Side-chain replacements in a minibinder against an N-acetyltransferase

The target was an N-acetyltransferase from Alphaproteobacteria: MIDRSIRLTTERLSLRPFEPDDASRLVEIQSNWNVTRMLRLAPWPPTLEAMAEWVDVHGQEWRAGEAYRFACTLEGQVIGCADIDAIGSGGAELGYFFDEAHWGKGYAREAAGAVRDFAFQTLDLDHLVAGHAAENPASGKVLEALGFRYIGEVKKFSRPHGRDVPYRLLRLERAWL

The starting design was a minibinder of 63 residues: YELPVRLNGRQLRAYARYLRRWERYAARDGPASESEYRSYVRQFLFVVLPGAELEDLLRRLSQ

Modelled complex:
Amino acid sequence: MIDRSIRLTTERLSLRPFEPDDASRLVEIQSNWNVTRMLRLAPWPPTLEAMAEWVDVHGQEWRAGEAYRFACTLEGQVIGCADIDAIGSGGAELGYFFDEAHWGKGYAREAAGAVRDFAFQTLDLDHLVAGHAAENPASGKVLEALGFRYIGEVKKFSRPHGRDVPYRLLRLERAWL
Amino acid sequence: YELPVRLNGRQLRAYARYLRRWERYAARDGPASESEYRSYVRQFLFVVLPGAELEDLLRRLSQ
Repeated sequence: MIDRSIRLTTERLSLRPFEPDDASRLVEIQSNWNVTRMLRLAPWPPTLEAMAEWVDVHGQEWRAGEAYRFACTLEGQVIGCADIDAIGSGGAELGYFFDEAHWGKGYAREAAGAVRDFAFQTLDLDHLVAGHAAENPASGKVLEALGFRYIGEVKKFSRPHGRDVPYRLLRLERAWL
Repeated sequence: YELPVRLNGRQLRAYARYLRRWERYAARDGPASESEYRSYVRQFLFVVLPGAELEDLLRRLSQ
């Protein structure tokens, strides 16, 4: 079991489990359509109740080894999320989202890199999958910089859009690093 | 919903845990379409399948 006192430290960021008080900040970040339209399961518009409930279930996910979600903080402010989800058979999904005001500064790559290393070094996983809407090529570049390789495109349901969208799927084997 | 691949016993146990999370999601956010459920299930398959099987699945899904 991974203790929730864990902190992942990067050059500029400190990654920690979400806390109940983070729910309002998550609403702020996800109230921007440019952020939320790239997510699969996020409701639109976000609500404080939905974000609080999402944060509230993290403890159970953590105890069960189902998901590990990190608030990405810059100088004490939550600016995004990076996580490991859908853990099974030596693999997991890597995901992230960031406040638009902090895009283009390398924070997503930095945070996702720390979470990738956590997945391989602490969770002892052997591979990761990730993906992004085809209309979001910037996310693809972040993933490729982390060592992910494109493996295909599928149609994937996007709850914010209420329909399937083209979605690029990528994979990273631990052995490739 | 019928899976496009067969899972072994270990994968099936992990799948059952993953589907219980869907129940929590659906209870919170209301009923979901077949498309949303299918996408949720497929994400797990993308994670648990070995690379060669995943590549085969993706080719079939792209047709």

The site combined an acidic patch (Glu53, Glu61, Glu66 and Asp85), a run of small residues around Gly88 and Ser89, and a strand bearing Ile151, Val154 and Phe157, with Arg159 just beyond it. The binder's first helix faced the acidic patch, its second reached from the small residues to Phe157, and its third lay against Ile151.

All structures and effects on binding described here were computed, and none was measured. Each trial made replacements in the parent, meaning the best design up to that point.

Trial 1, D29G/L49H, came out far behind the starting design in the prediction. Binder Asp29 had formed a salt bridge with target Arg159, and the backbone of loop residue Leu49 had hydrogen-bonded to target Arg171. The variant could not be placed reliably on the target. Glycine may have loosened the end of the first helix, but its effect could not be separated from that of the histidine.

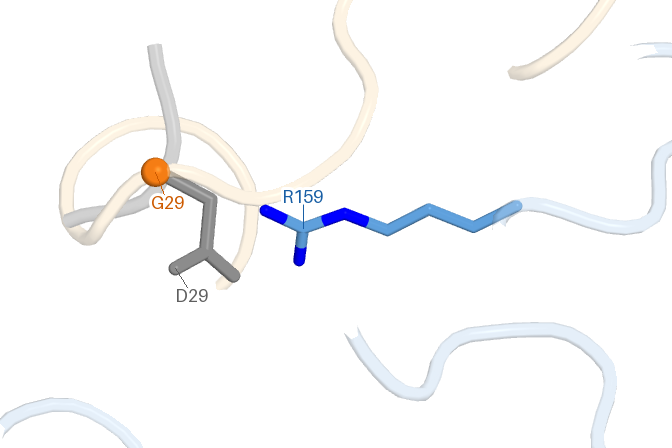
D29G beside target Arg159, with the old side chain in gray, the new residue in orange and the target in blue. Throughout, dashed lines are the polar contacts of just the one model drawn; only those that persist from model to model count as bonds in the text.

Trial 2, R21P/E36D, was predicted to bind far worse. From the first helix, binder Arg21 had made salt bridges with target Glu61, Glu66 and Asp85, while Glu36 in the second had rested against target Phe157. No dependable complex emerged. Proline both removes the charge and disrupts helices, making it the likelier cause.

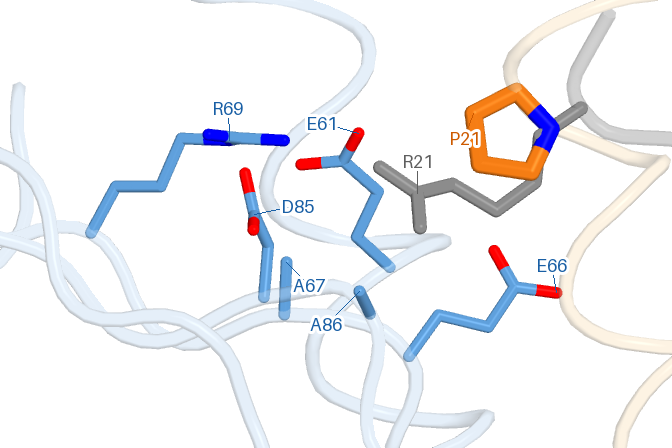
R21P among target Glu61, Glu66, Arg69 and Asp85.

In trial 3, E36H/P50N was predicted to destabilize the complex. Binder His36 still lay against target Phe157, and Asn50, like the loop proline before it, only grazed target Arg171. Elsewhere, binder Tyr25 lost target Arg159 and binder Arg28 lost target Glu53, although binder Gln43 gained a hydrogen bond to target Arg40. Contacts at the replaced positions did not explain the setback.

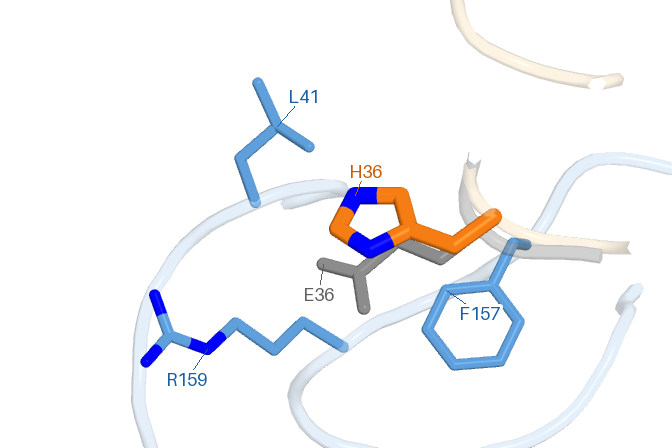
E36H near target Leu41, Phe157 and Arg159.

Trial 4, A14E/S33P, came out far ahead in the prediction and became the parent. Ala14 in the binder's first helix had lacked a steady partner, whereas Glu14 reached target Gly88 and Ser89, hydrogen-bonding to the serine's backbone and side chain. A carboxylate is well suited to such exposed loop donors. In a binder loop, Pro33 settled against the ring of target Phe157, which serine had only brushed. Either replacement, or both, could have supplied the gain.

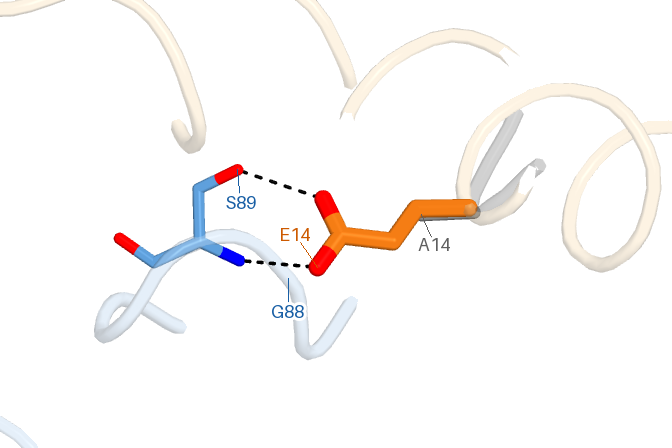
A14E beside target Gly88 and Ser89.

With E14Y/R21K in trial 5, predicted binding became far worse, and the model gave no trustworthy arrangement. Tyrosine removed the carboxylate that had engaged target Ser89. Lysine kept the charge at binder position 21, but lacks the broad guanidinium group with which arginine had spanned target Glu61, Glu66 and Asp85. Both losses were plausible causes.

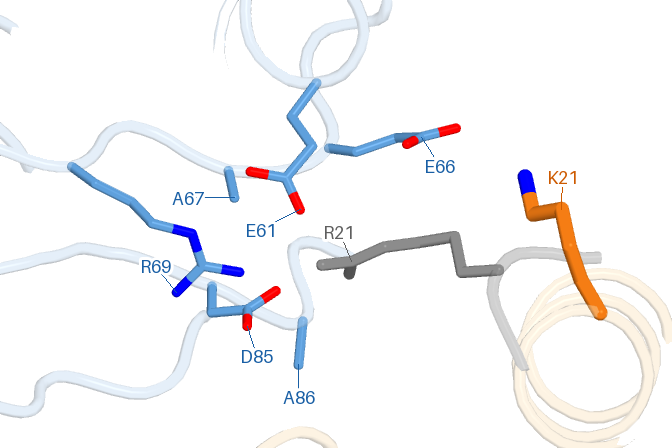
R21K, with the variant laid onto the parent's pose, near target Glu61, Glu66 and Asp85.

Trial 6, E14A/R21I, also fell far behind in the prediction, with no reliable binding geometry. Alanine could not reproduce the hydrogen bonds to target Ser89, and isoleucine offered the acidic patch no countercharge. Since the starting design had formed a modelled interface with Ala14, the loss of binder Arg21 probably contributed heavily.

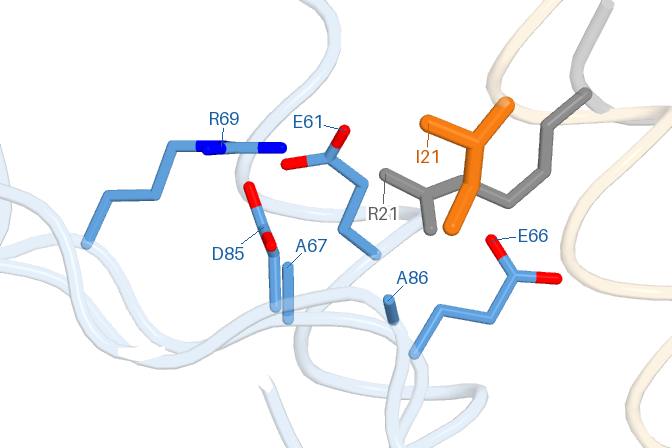
R21I facing target Glu61, Glu66 and Asp85.

R10Q/L54D, in trial 7, was predicted to destabilize the complex severely. Arg10 in the binder's first helix had leaned on target Ser89, and Leu54 in the third on target Ile151. The variant's placement was uncertain. Aspartate is costly to strip of water against a hydrocarbon surface, which offered one explanation, though R10Q was not tested alone.

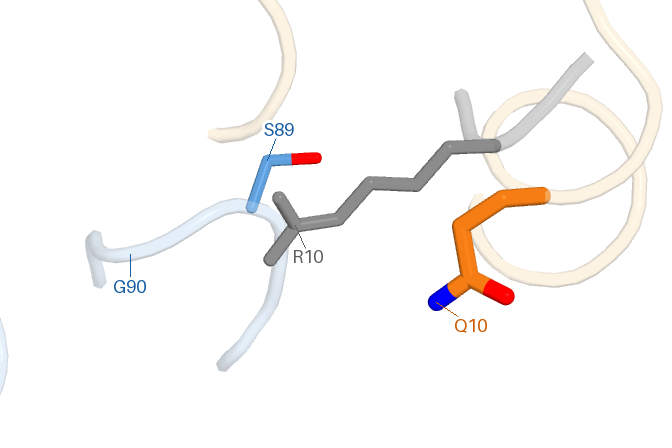
R10Q next to target Ser89 and Gly90.

Trial 8 introduced V47F/L58F and was predicted to bind far worse. Val47 in the binder's second helix had nestled among target Ala86, Gly91, Ala92, Glu93 and Val129, its backbone hydrogen-bonded to His127. Leu58 in the third helix had covered target Ile151 and Leu169. No credible complex was obtained, perhaps because a phenyl ring overfilled the close quarters around position 47.

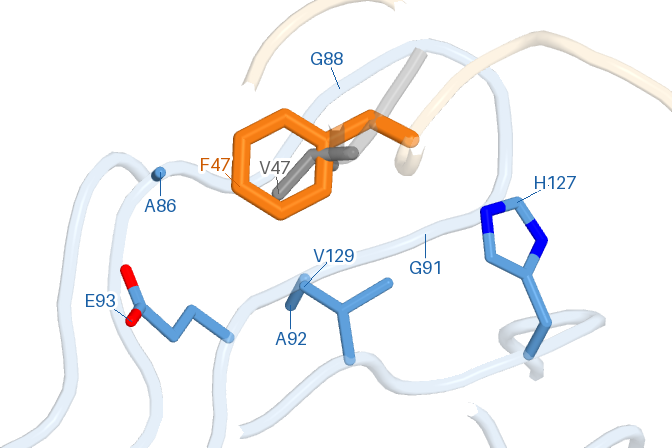
V47F among target Ala86, Gly91, Ala92, Glu93, His127 and Val129.

The prediction put trial 9, Q11S/Y18M, far behind the parent. In the binder's first helix, Gln11 had scarcely reached target Ser89, while Tyr18 had lain against target Ala86. Exchanging a rigid ring for a flexible chain may have removed useful packing, but there was no dependable structure against which to check this.

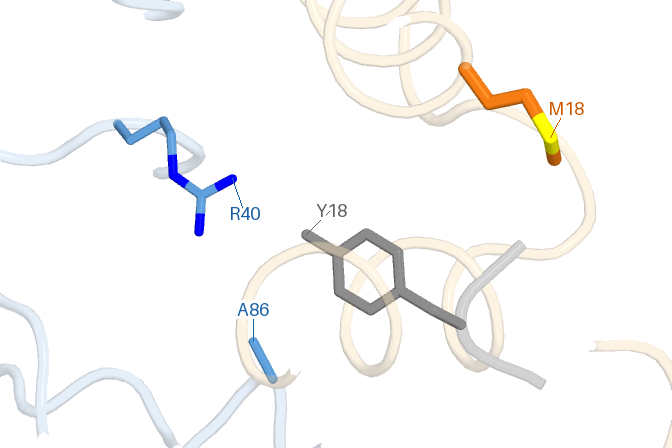
Y18M, with the variant superimposed on the parent's pose, near target Arg40 and Ala86.

In trial 10, R24S/V47R was predicted to bind far worse, and its position on the target remained unresolved. Arg24 in the binder's first helix had made only glancing contact with target Gln60 and Glu66. Suspicion therefore fell more on Arg47, a long, charged residue in the space where valine had fitted against target Ala92 and Val129.

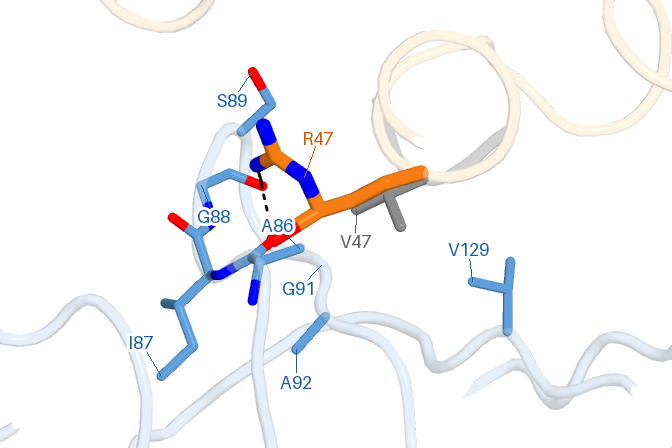
V47R among target Ala86, Gly91, Ala92 and Val129.

Trial 11, R42E/L58V, was predicted to stabilize the complex, and both replacements were carried forward. Binder Val58 kept target Ile151 and exchanged Leu169 for Gly152 and Val154, while binder Leu61 also reached Val154. The shorter side chain may have let the third helix sit closer to the strand. Position 42 in the second helix stayed at the fringe of target Lys155, but nearby binder Arg38 gained a hydrogen bond to that lysine's backbone and a salt bridge with target Asp164. Credit could not be assigned to either replacement alone.

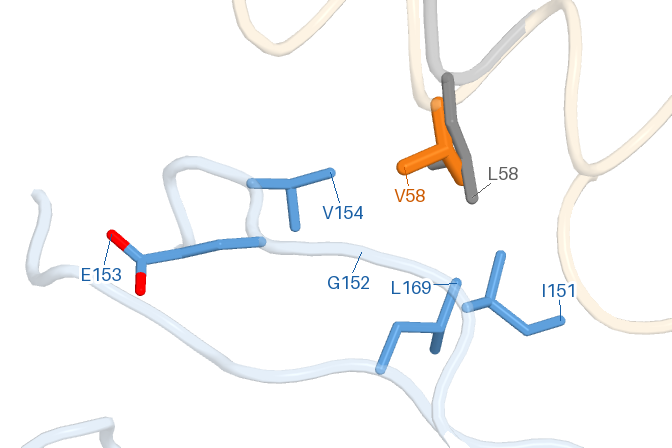
L58V against target Ile151, Gly152, Val154 and Leu169.

Q11H/V58R left trial 12 far behind in the prediction, without a convincing docked structure. Binder Gln11 had been marginal to target Ser89, whereas Val58 had sat on target Ile151, Gly152 and Val154. A bulky cation was probably a poor match for that nonpolar surface.

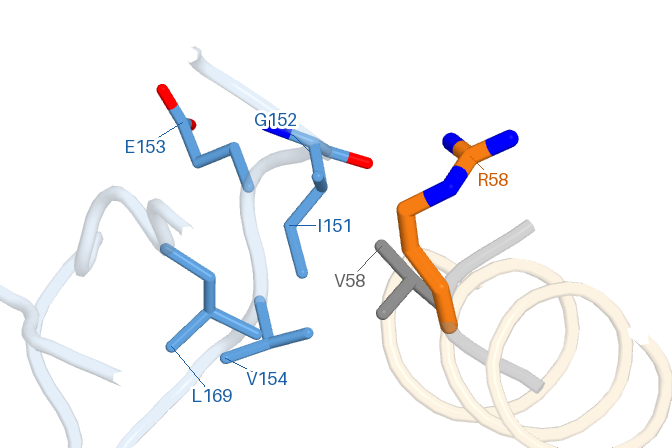
V58R beside target Ile151, Gly152 and Val154.

Trial 13, L12R/D29E, was predicted to bind better and became the parent. Neither leucine nor arginine at position 12 of the binder's first helix made steady contact with the target. Glu29 preserved the salt bridge to target Arg159 but also approached the like-charged target Glu53, and binder Glu36 gained contact with target Leu41. The contacts did not clearly explain the gain. Glutamate's greater helix propensity, or a more polar surface at position 12, might have helped.

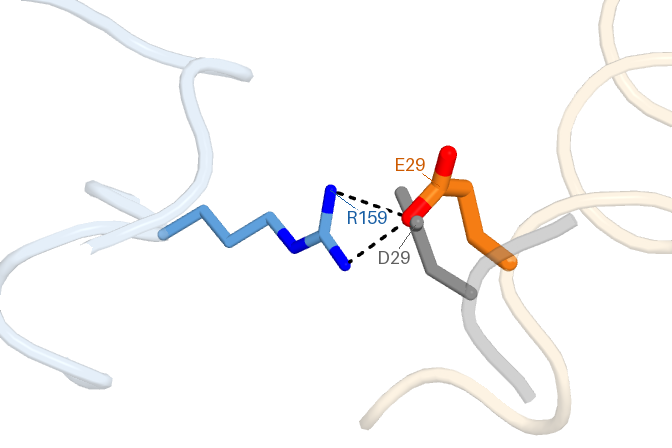
D29E beside target Arg159.

In trial 14, R28M/V58F came out behind in the prediction. Arg28 in the binder's first helix had formed a salt bridge with target Glu53, and methionine touched target Val57 instead. Binder Phe58 retained target Ile151 and Val154 but traded Gly152 for Leu169, while binder Val47 lost contact with target Ala86 and Glu93. The missing ion pair, or a shift imposed by the larger ring, may have outweighed new contacts made by binder Gln43 and Leu54.

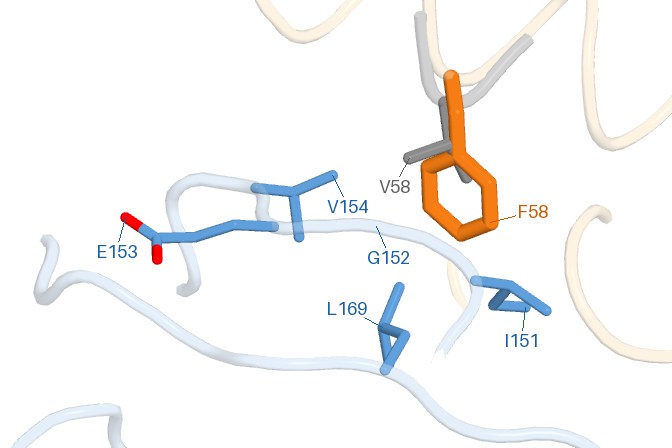
V58F against target Ile151, Val154 and Leu169.

Trial 15, Y25Q/E29D, left predicted binding about the same. At the end of the binder's first helix, Gln25 lost the tyrosine's hydrogen bond to target Arg159, and Asp29 lost the salt bridge to it while remaining near target Glu53. These links to Arg159 were apparently dispensable in this setting, possibly because water competes well for them. The parent was retained.

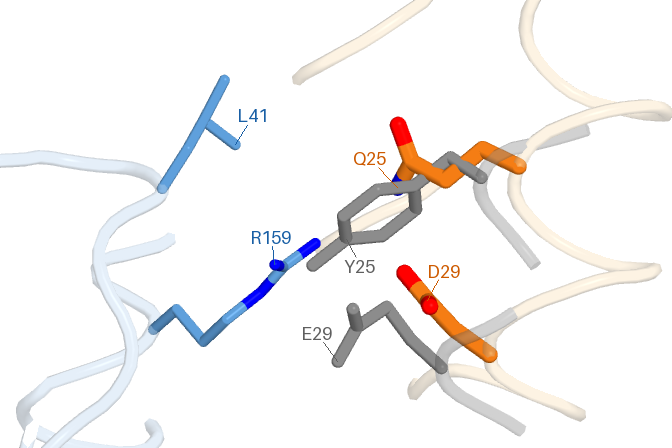
Y25Q and E29D near target Leu41 and Arg159.

G51L/E55R, in trial 16, finished roughly level with the parent in the prediction and was not kept. In the binder's third helix, Leu51 lay against target Arg171 and Trp176, where glycine had hardly reached the arginine. Arg55 largely gave up the contact that Glu55 had made with target Ile151, though binder Leu54 gained one there. Gains and losses may have cancelled, or each may have mattered little.

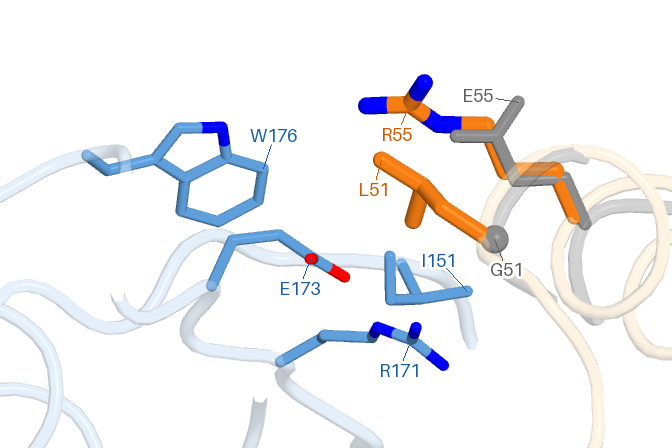
G51L and E55R with target Ile151, Arg171, Glu173 and Trp176.

Trial 17, Y25R/V47I, made no appreciable difference to predicted binding, so the parent stood. Binder Arg25 replaced a hydrogen bond to target Arg159 with a close approach of like charges. Ile47 kept the backbone hydrogen bond to target His127 and all of valine's packing partners except Glu93. The space thus appeared to accept a slightly larger branched, nonpolar residue.

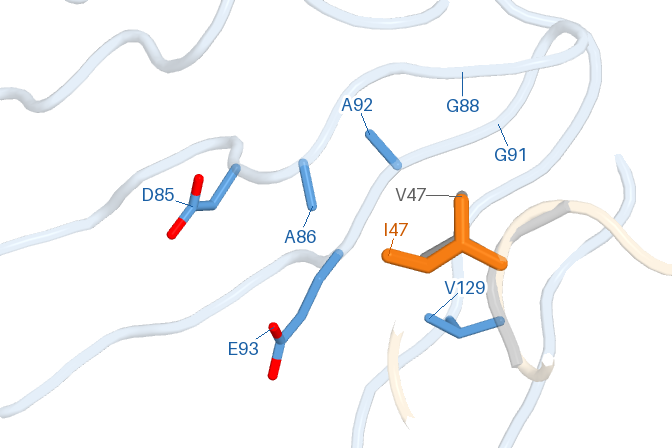
V47I among target Ala86, Gly91, Ala92 and Val129.

Trial 18, S35W/V48L, was predicted to bind worse. In the binder's second helix, Trp35 lay against target Phe157 and Arg159, where serine had only skimmed Phe157 and Asp164. Leu48, however, lost valine's close fit to target Gly88 and Ser89, and binder Arg10 and Glu14 also lost packing on that loop. The added aromatic surface, and new polar contacts from binder Glu42 and Gln43, seemingly did not make up for the disturbance.

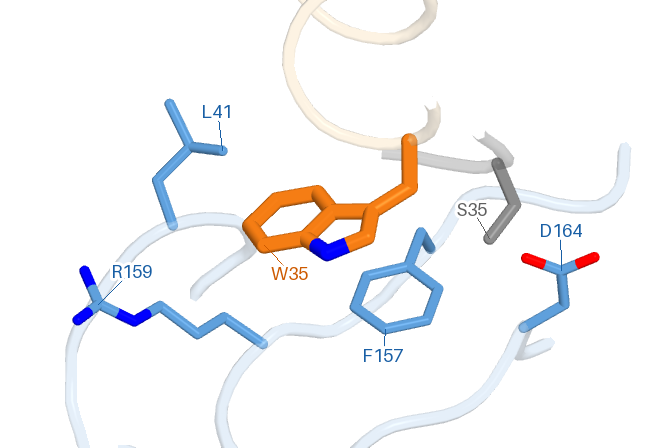
S35W near target Leu41, Phe157, Arg159 and Asp164.

The best design overall came from trial 13, carried L12R/A14E/D29E/S33P/R42E/L58V, and was predicted to bind far better than the start, with a confidently modelled interface: YELPVRLNGRQRREYARYLRRWERYAAREGPAPESEYRSYVEQFLFVVLPGAELEDLVRRLSQ

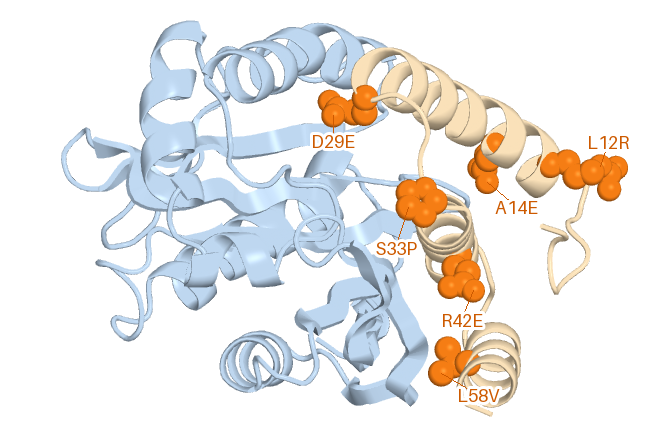
The whole final complex, with the target in pale blue, the binder in pale orange and the side chains that differ from the start as orange spheres.

Against this target, the predictions favored a first helix with Arg21 facing the acidic patch, Glu14 accepting hydrogen bonds from target Ser89, Tyr18 on target Ala86 and Arg28 paired with target Glu53. They favored compact, branched nonpolar residues at the close contacts: valine or isoleucine at binder position 47, valine at 48 against the Gly88 loop, and valine at 58, flanked by Leu54 and Leu61, on the target's hydrophobic strands. Binder Pro33 on target Phe157 belonged to the best combination, whereas binder positions 25, 51 and 55 tolerated change and position 29 accepted either acidic residue.

The disfavored designs replaced Arg21, put aromatic or charged side chains at 47 or 58, placed a charge at 54, lengthened the side chain at 48, or brought glycine or proline into the first helix. Because replacements were made in pairs, these preferences for individual positions remained inferences.